Designing a nanobody against the ferric uptake regulation protein

A glutamate near the end of a helix stands out at this site, offering a binder both a charged side chain and an accessible stretch of backbone. It belongs to the ferric uptake regulation protein of Thermodesulfobacteriota, the target of the nanobody studied here. All structures and binding effects described below are computed predictions, not measurements.

Target sequence, possibly one domain of the protein: MDLEKELEEKRALLKEKGIVLTTPRLIILEYLLEHRIHPTAEEIYQALKKRFPSLSLASIYNTLKLFTQLGIVVEFAIDKDKARYDINTNPHAHFKCLHCGQIYDLFNIPLPNYEELEGHKILMAQLYFYGICQRCLKER

Starting nanobody: QVQLVESGGGLVQAGGSLRLSCAASGFDIGYYMMYWYRQAPGKEREWVASINPNGGYTEYADSVKGRFTISRDNAKNTVYLQMNSLKPEDTAVYYCYVRPGGKYWGQGTQVTVSA

This is the structural model for those sequences.
């Protein structure tokens, strides 16, 4: 999708939900669309702090929490001690390379889709793979 | 300073192929989404393809799906567009685009597909 059109669609969605798109919220939304690297809040902060010195880690964390609640991003836990965020909200799997740490989207994998399992209501399912990426295998 | 330089355009018969290159300088493409756009005479510039930093996410306009392939070589700071099964409707100036804190376009490369 065209970057500017996708940004406008996200702005329209936020407006529909009654959310003011403040300068910090806009900067973070633009970062997510411009990079698509599955960042942590800390990674966003380190990337933006020089250009936007008034942008705090707290405001980034609060914005990501808001965007997650609104369905603008998907929070996922492929790293055990820190949340990562994906601006692509279409269901898909993720792969993490244990050698280089790169995270890849896996789109052509069927995902389980359950509304209920063993009497439990399912609200979200996430599929993670861990291994060695094609690039790291070739560089050996 | 951020700079994008496209190359590889030319005249080709319908059904043919071309490979476009976008050489970047002044920033590391390894951190950014990279884009191809095109503009036919008298028309608005339209998005063609996108690729994320590690190449694992690609997306295409419906009009080029299955015929065009975006790729990148971060070590060479270069993005590519392989264009196969070209049609006269693909005739346009093709632009590389990036948004690393500002909007930056290349100068464009002309692709002309004759019937």
């Amino acid at each position: 999708m065209d970057l500017e059109k996708e940004l406008e669609e996200k702005r329209a969605l936020l407006k529909e939900k009654g959310i003011v798109l403040t300068t910090p919220r806009l900067i973070i939304l633009e970062y997510l669309l411009e990079h698509r690297i599955h960042p942590t809040a800390e990674e966003i902060y380190q990337a933006l702090k020089k250009r936007f010195p008034s942008l705090s880690l707290a405001s980034i964390y609060n914005t990501l929490k808001l965007f997650t609640q609104l369905g603008i991003v998907v929070e996922f836990a492929i790293d055990k001690d820190k949340a990562r965020y994906d601006i692509n909200t279409n269901p898909h799997a993720h792969f993490k390379c244990l050698h280089c740490g790169q995270i890849y989207d896996l789109f052509n994998i069927p995902l389980p889709n359950y509304e209920e399992l063993e009497g439990h209501k399912i609200l979200m399912a996430q599929l993670y793979f861990y291994g060695i990426c094609q690039r790291c295998l070739k560089e050996r | 300073q951020v700079q994008l330089v496209e190359s590889g355009g030319g005249l080709v018969q319908a059904g043919g192929s071309l490979r476009l290159s976008c050489a970047a300088s002044g920033f590391d493409i390894g951190y950014y989404m990279m884009y191809w756009y095109r503009q036919a005479p008298g028309k608005e510039r339209e998005w063609v393809a996108s690729i994320n930093p590690n190449g694992g996410y690609t997306e295409y306009a419906d009009s080029v799906k299955g015929r065009f392939t975006i790729s990148r070589d971060n070590a060479k700071n270069t993005v590519y567009l392989q264009m196969n099964s070209l049609k006269p409707e693909d005739t346009a100036v093709y632009y590389c685009y990036v948004r690393p804190g500002g909007k930056y376009w290349g100068q464009g490369t002309q692709v002309t597909v004759s019937a």

Nanobody residues are numbered sequentially, not by an antibody scheme. Each variant is built from and compared with the current lead, the best design so far, which at first is the starting nanobody.

What happens when the binder's Tyr32 goes to Asn in CDR1 and Asn52 to Glu in CDR2? Result: a large predicted loss. In the lead, Tyr32 rests against target His35 and Asn52 hydrogen-bonds to the backbone of target Arg36. The variant has no reliable pose. Losing the ring or replacing the amide with a longer acid could each be responsible.

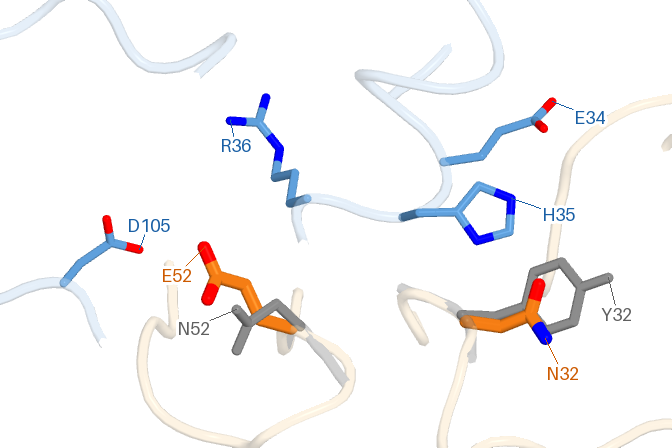
Tyr32 to Asn and Asn52 to Glu, overlaid on the earlier pose near target His35 and Arg36, with old side chains gray, new ones orange and target residues blue. Throughout, dashed lines are the polar contacts of just the one model drawn; the text counts only contacts that most of the models share.

How does the binder fare with Ser50 to Trp in CDR2 and Arg99 to Lys in CDR3? Result: the modelled interface deteriorates sharply. Ser50 only grazes target Met1, whereas Arg99 lies against target Leu3 and forms salt bridges with Glu4, Glu30 and Glu34. No dependable placement emerges, and this pair cannot separate the bulk of Trp from the loss of Arg.

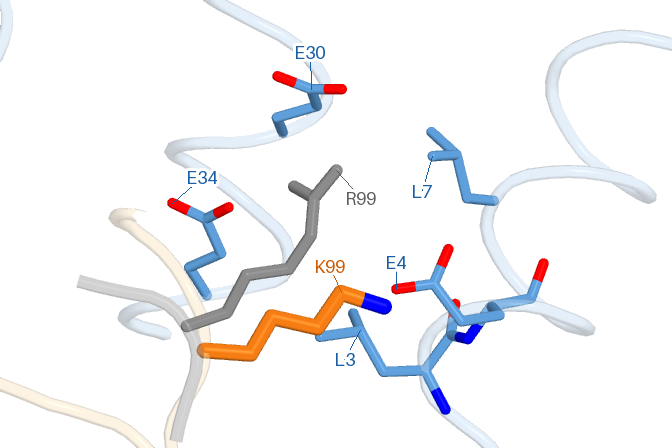
Arg99 to Lys, overlaid on the earlier pose near target Glu4, Glu30 and Glu34.

What does Gly56 to Asp do in the binder's CDR2? Result: it is computed to be highly unfavorable. Gly56 lightly brushes target Tyr104, Asp105 and Phe107, and with Asp the docking becomes uncertain. An added side chain may crowd this spot, and its negative charge may repel target Asp105.

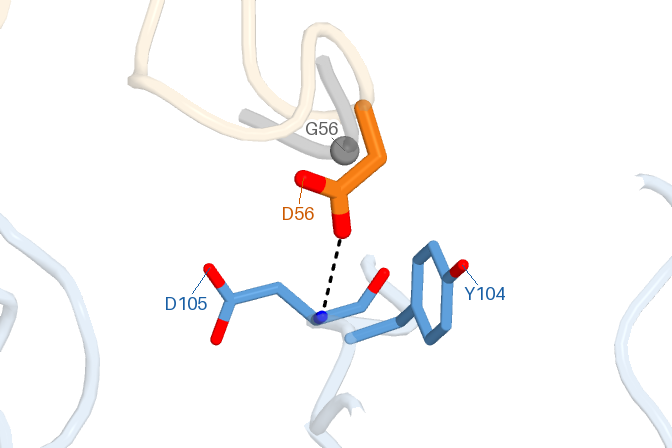
Gly56 to Asp near target Tyr104 and Asp105.

What about Arg99 to Lys with Gly101 to Asp, both in the binder's CDR3? Result: the variant badly underperforms in silico. Arg99 holds the target's glutamate cluster, while Gly101 makes only slight contact with target Arg51. Asp might seem a natural partner for that arginine, but no trustworthy pose appears, and neither swap can be blamed alone.

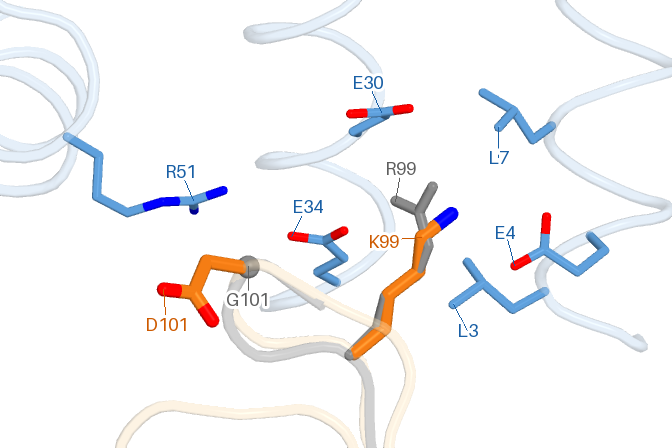
Arg99 to Lys and Gly101 to Asp, overlaid on the earlier pose near target Glu4, Glu30, Glu34 and Arg51.

What follows from the binder's Arg99 to Asn alone? Result: the swap is predicted to be very harmful. The model no longer settles on a binding position. Short, neutral Asn cannot replace the salt bridges to target Glu4, Glu30 and Glu34, which suggests that Arg99 anchors the interface.

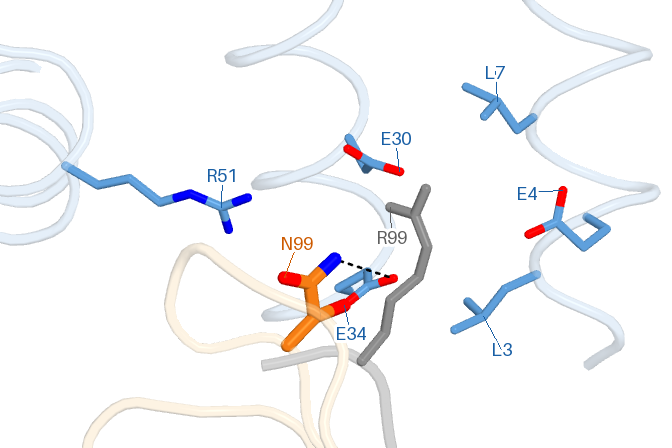
Arg99 to Asn near target Leu3, Glu4, Glu30 and Glu34.

How does Tyr35 to Arg in the binder's CDR1 turn out? Result: a steep predicted loss. Tyr35 sits against target Leu3, and the variant cannot be placed with confidence. Despite the acids nearby, a long, charged side chain is probably a poor substitute for a ring beside leucine.

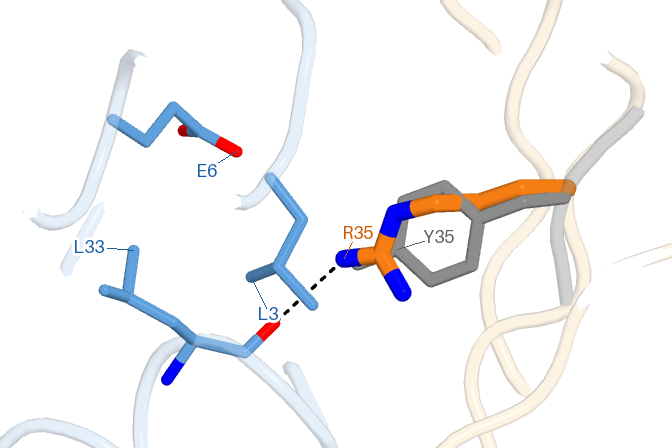
Tyr35 to Arg near target Leu3, Glu6 and Leu33.

What is the effect of Glu59 to Pro in the binder's CDR2? Result: the modelled interface improves, and this variant becomes the current lead. Glu59 presses on target Met1 and hydrogen-bonds to its backbone, while Pro only skims that residue, so the contacts do not explain the gain. Pro may stiffen the binder locally, or shedding an acid may help near target Asp2.

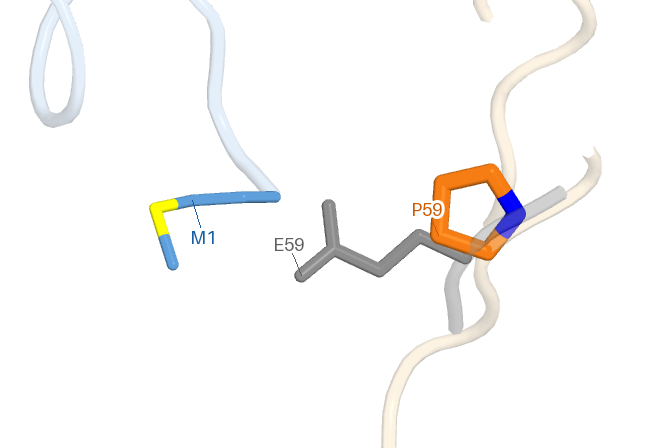
Glu59 to Pro beside target Met1.

What comes of Asn54 to Tyr in the binder's CDR2? Result: it is computed to be strongly unfavorable. Asn54 hydrogen-bonds to target Gln102 and the backbone of Ile103, and leans on Tyr104. With Tyr the pose is unresolved, probably because a bulky ring cannot reproduce the small amide's bonds to this strand.

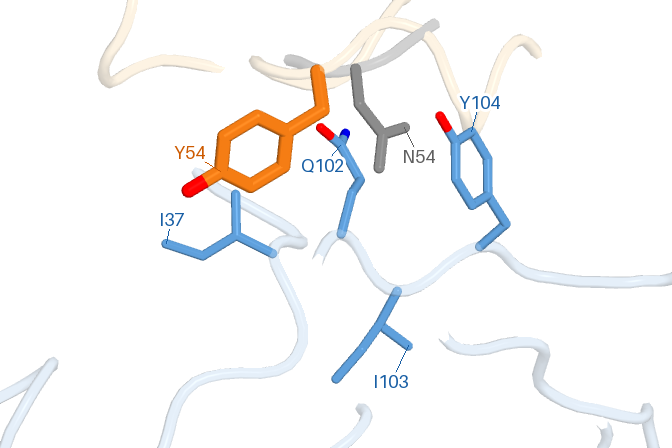
Asn54 to Tyr near target Gln102, Ile103 and Tyr104.

How does the binder respond to Pro59 to Leu? Result: a large predicted loss. Like Pro, Leu scarcely meets target Met1, and binder Tyr57 even gains a hydrogen bond to target Arg36. The contacts leave the drop unexplained, though it suggests that Pro offers more than the removal of an acid, perhaps through its constrained backbone.

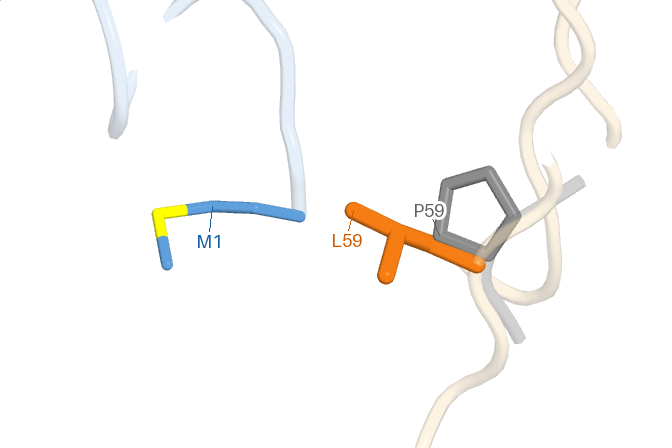
Pro59 to Leu beside target Met1.

What happens with the binder's Tyr35 to His and Tyr57 to Phe together? Result: the variant outperforms the current lead in silico and replaces it, keeping Pro59. Binder His35 still meets target Leu3, and Phe57 in CDR2 still lies against target Arg36 and Phe107. Binder Lys103 in CDR3 adds close packing to its salt bridge with target Glu4. Both positions retain a ring, so the Tyr hydroxyls seem dispensable, but neither swap can take the credit alone.

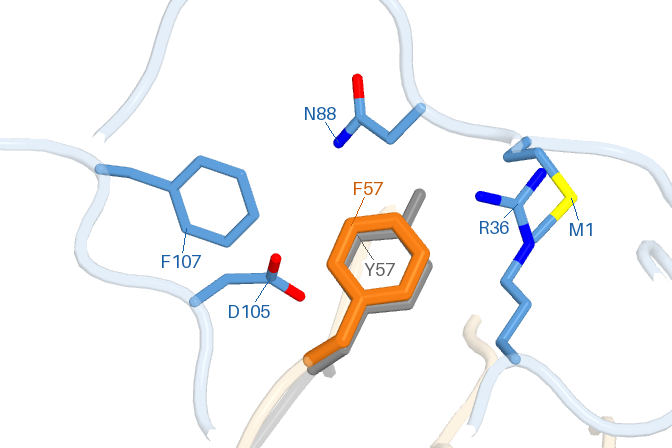
Tyr57 to Phe near target Arg36 and Phe107.

What does the binder's Arg99 to Lys do by itself? Result: it is predicted to be severely harmful. Lys keeps the positive charge, yet yields no convincing complex. Arginine's broad guanidinium group can probably span target Glu4, Glu30 and Glu34 in a way that a single amino group cannot. This swap could also account for the losses in both earlier pairs that contain it.

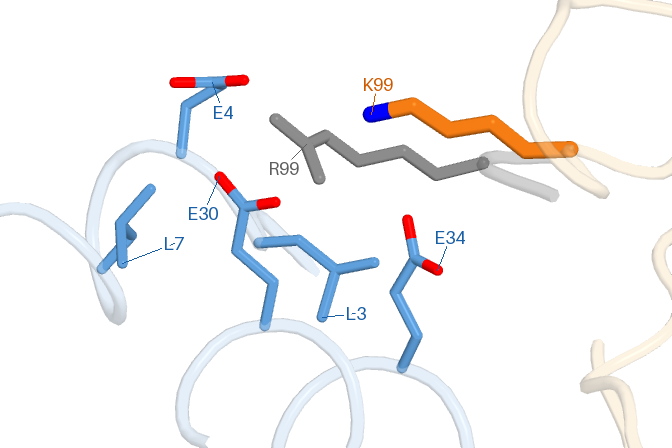
Arg99 to Lys near target Leu3, Glu4, Glu30 and Glu34.

What about Phe57 to Ile with Gly101 to Arg in the binder? Result: the modelled interface deteriorates greatly. The variant has no well-defined pose. Ile lacks the flat face that Phe presents to target Arg36 and Phe107, and Arg101 would put a positive charge near target Arg51. Either could matter.

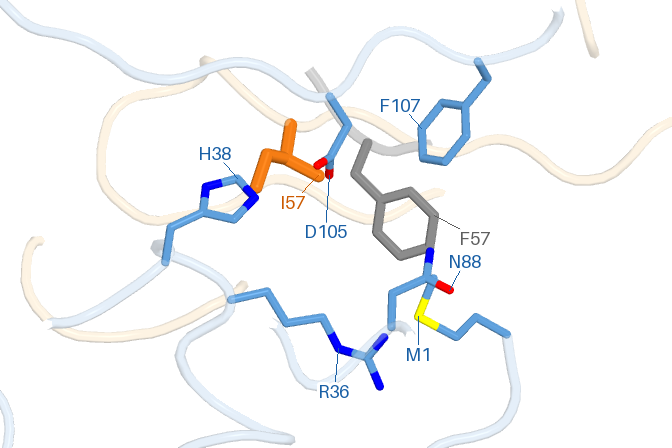
Phe57 to Ile near target Arg36 and Phe107.

How does Met33 to Phe fare in the binder's CDR1? Result: a predicted loss. Phe keeps the backbone-to-backbone hydrogen bond with target Glu34 and the contacts with target His35 and Arg36. It gives up Met's packing against Glu34, however, and binder Phe57 loses its contact with Arg36. Flexible Met seems to fit here better than a rigid ring.

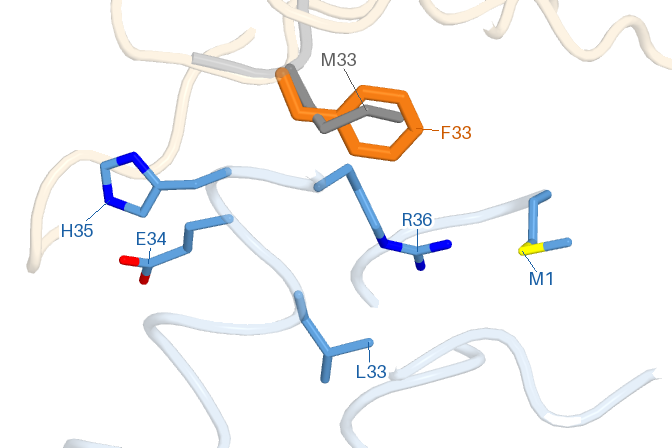
Met33 to Phe near target Glu34, His35 and Arg36.

What follows from the binder's Asn52 to Ser and Phe57 to Leu? Result: the pair is computed to be very unfavorable. Both original residues engage target Arg36, Asn52 at its backbone and Phe57 by packing, and the variant's placement is uncertain. Ser may be too short or Leu the wrong shape, but the effects cannot be separated.

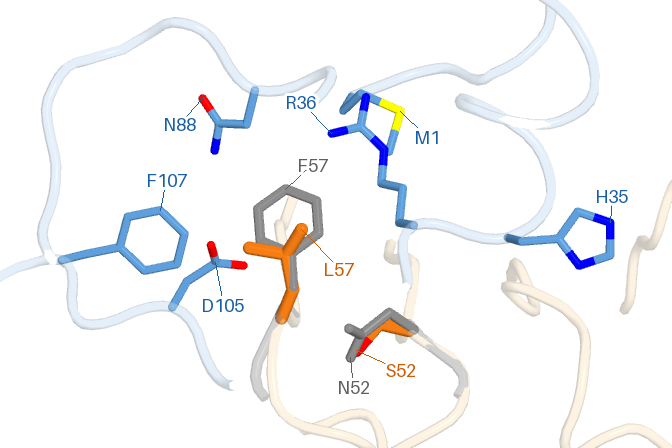
Asn52 to Ser and Phe57 to Leu, overlaid on the earlier pose near target Arg36 and Phe107.

What is the effect of Tyr97 to Phe in the binder's CDR3? Result: the variant underperforms in silico. Tyr97 hydrogen-bonds to target Glu4, whereas Phe loses that bond and only grazes target Leu3. Since the hydroxyl is the sole difference, its bond to the acid appears worth keeping.

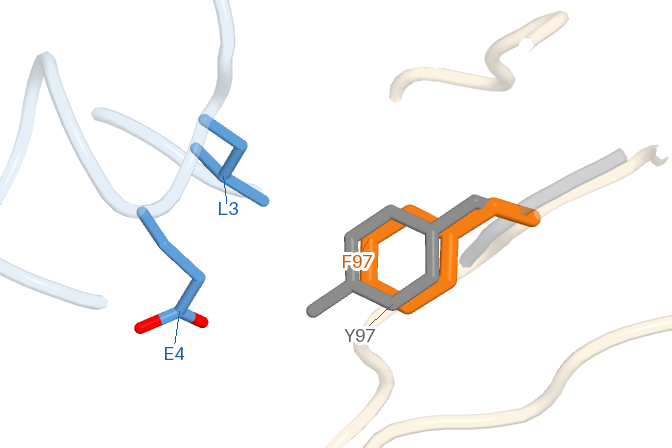
Tyr97 to Phe near target Leu3 and Glu4.

How does the binder's Phe57 to Lys turn out? Result: a major predicted loss. The ring against target Arg36 and Phe107 is gone, and no credible pose takes shape. Lys offers less flat surface and may be repelled by Arg36, even with target Asp105 nearby.

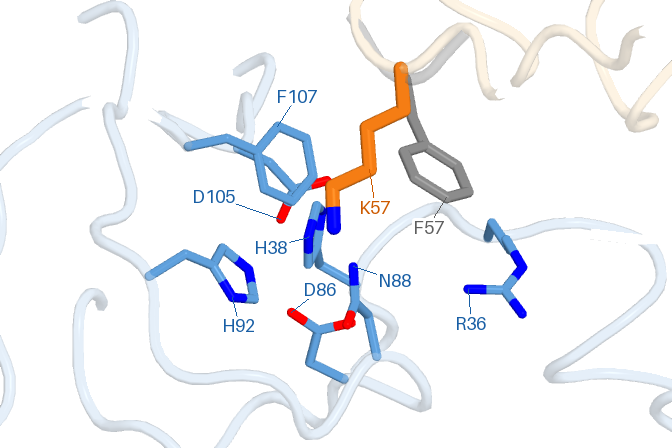
Phe57 to Lys, overlaid on the earlier pose near target Arg36, Asp105 and Phe107.

What happens with Tyr32 to Ile and Phe57 to Leu in the binder? Result: the modelled interface deteriorates drastically. The swaps remove the rings facing target His35 and the target's Arg36 and Phe107, and the binder cannot be docked reliably. Hydrophobicity alone seems insufficient at one or both positions, though neither swap is isolated.

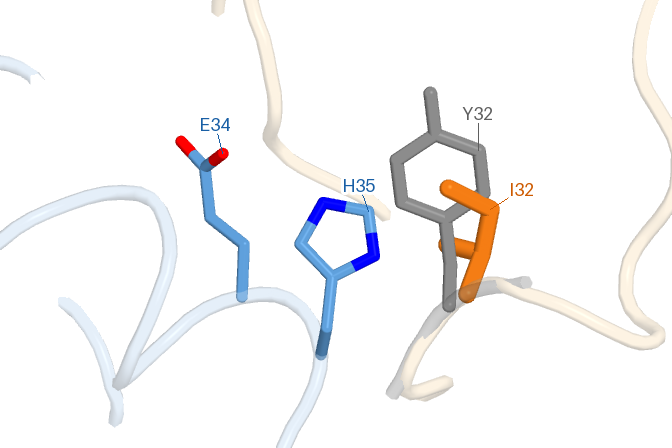
Tyr32 to Ile, overlaid on the earlier pose near target Glu34 and His35.

The best design overall carries Tyr35 to His, Tyr57 to Phe and Glu59 to Pro. It outperforms the starting nanobody in silico, and its interface is predicted with confidence. In this model, binder Pro59 rests against target Met1, and framework Trp47 hydrogen-bonds to the Met1 backbone.

Final nanobody: QVQLVESGGGLVQAGGSLRLSCAASGFDIGYYMMHWYRQAPGKEREWVASINPNGGFTPYADSVKGRFTISRDNAKNTVYLQMNSLKPEDTAVYYCYVRPGGKYWGQGTQVTVSA

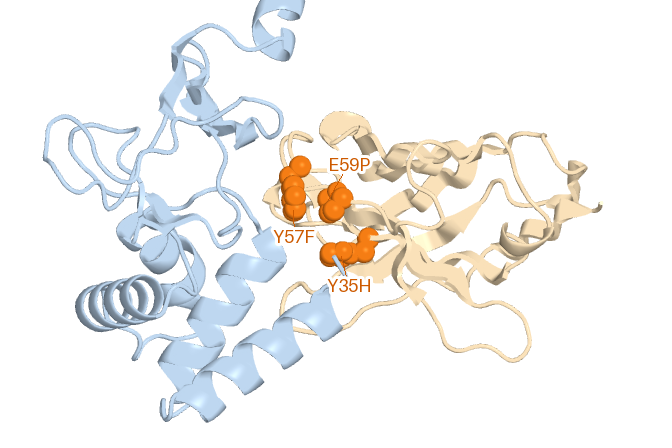
The whole final complex, with the target pale blue, the binder pale orange and the side chains that differ from the start as orange spheres.

What does this target want from a binder? At its acidic patch of Glu4, Glu30 and Glu34, the predictions favor Arg at binder position 99, supported by the hydroxyl of Tyr97. Along target residues 34 to 36, they favor flexible Met at binder position 33, and the best design retains Tyr32 and Asn52, which are only ever changed in pairs. Beside the target's Gln102 to Asp105, they favor the binder's small amide Asn54 and side-chain-free Gly56.

The predictions also favor rings at binder position 35, against target Leu3, and position 57, against target Arg36 and Phe107, with His and Phe the best pairing tried. Pro is preferred at binder position 59. Single swaps argue against Lys or Asn at binder position 99, positive charges at 35 or 57, an acid at 56, bulky rings at 33 or 54, Leu at 59 and removing the hydroxyl at 97.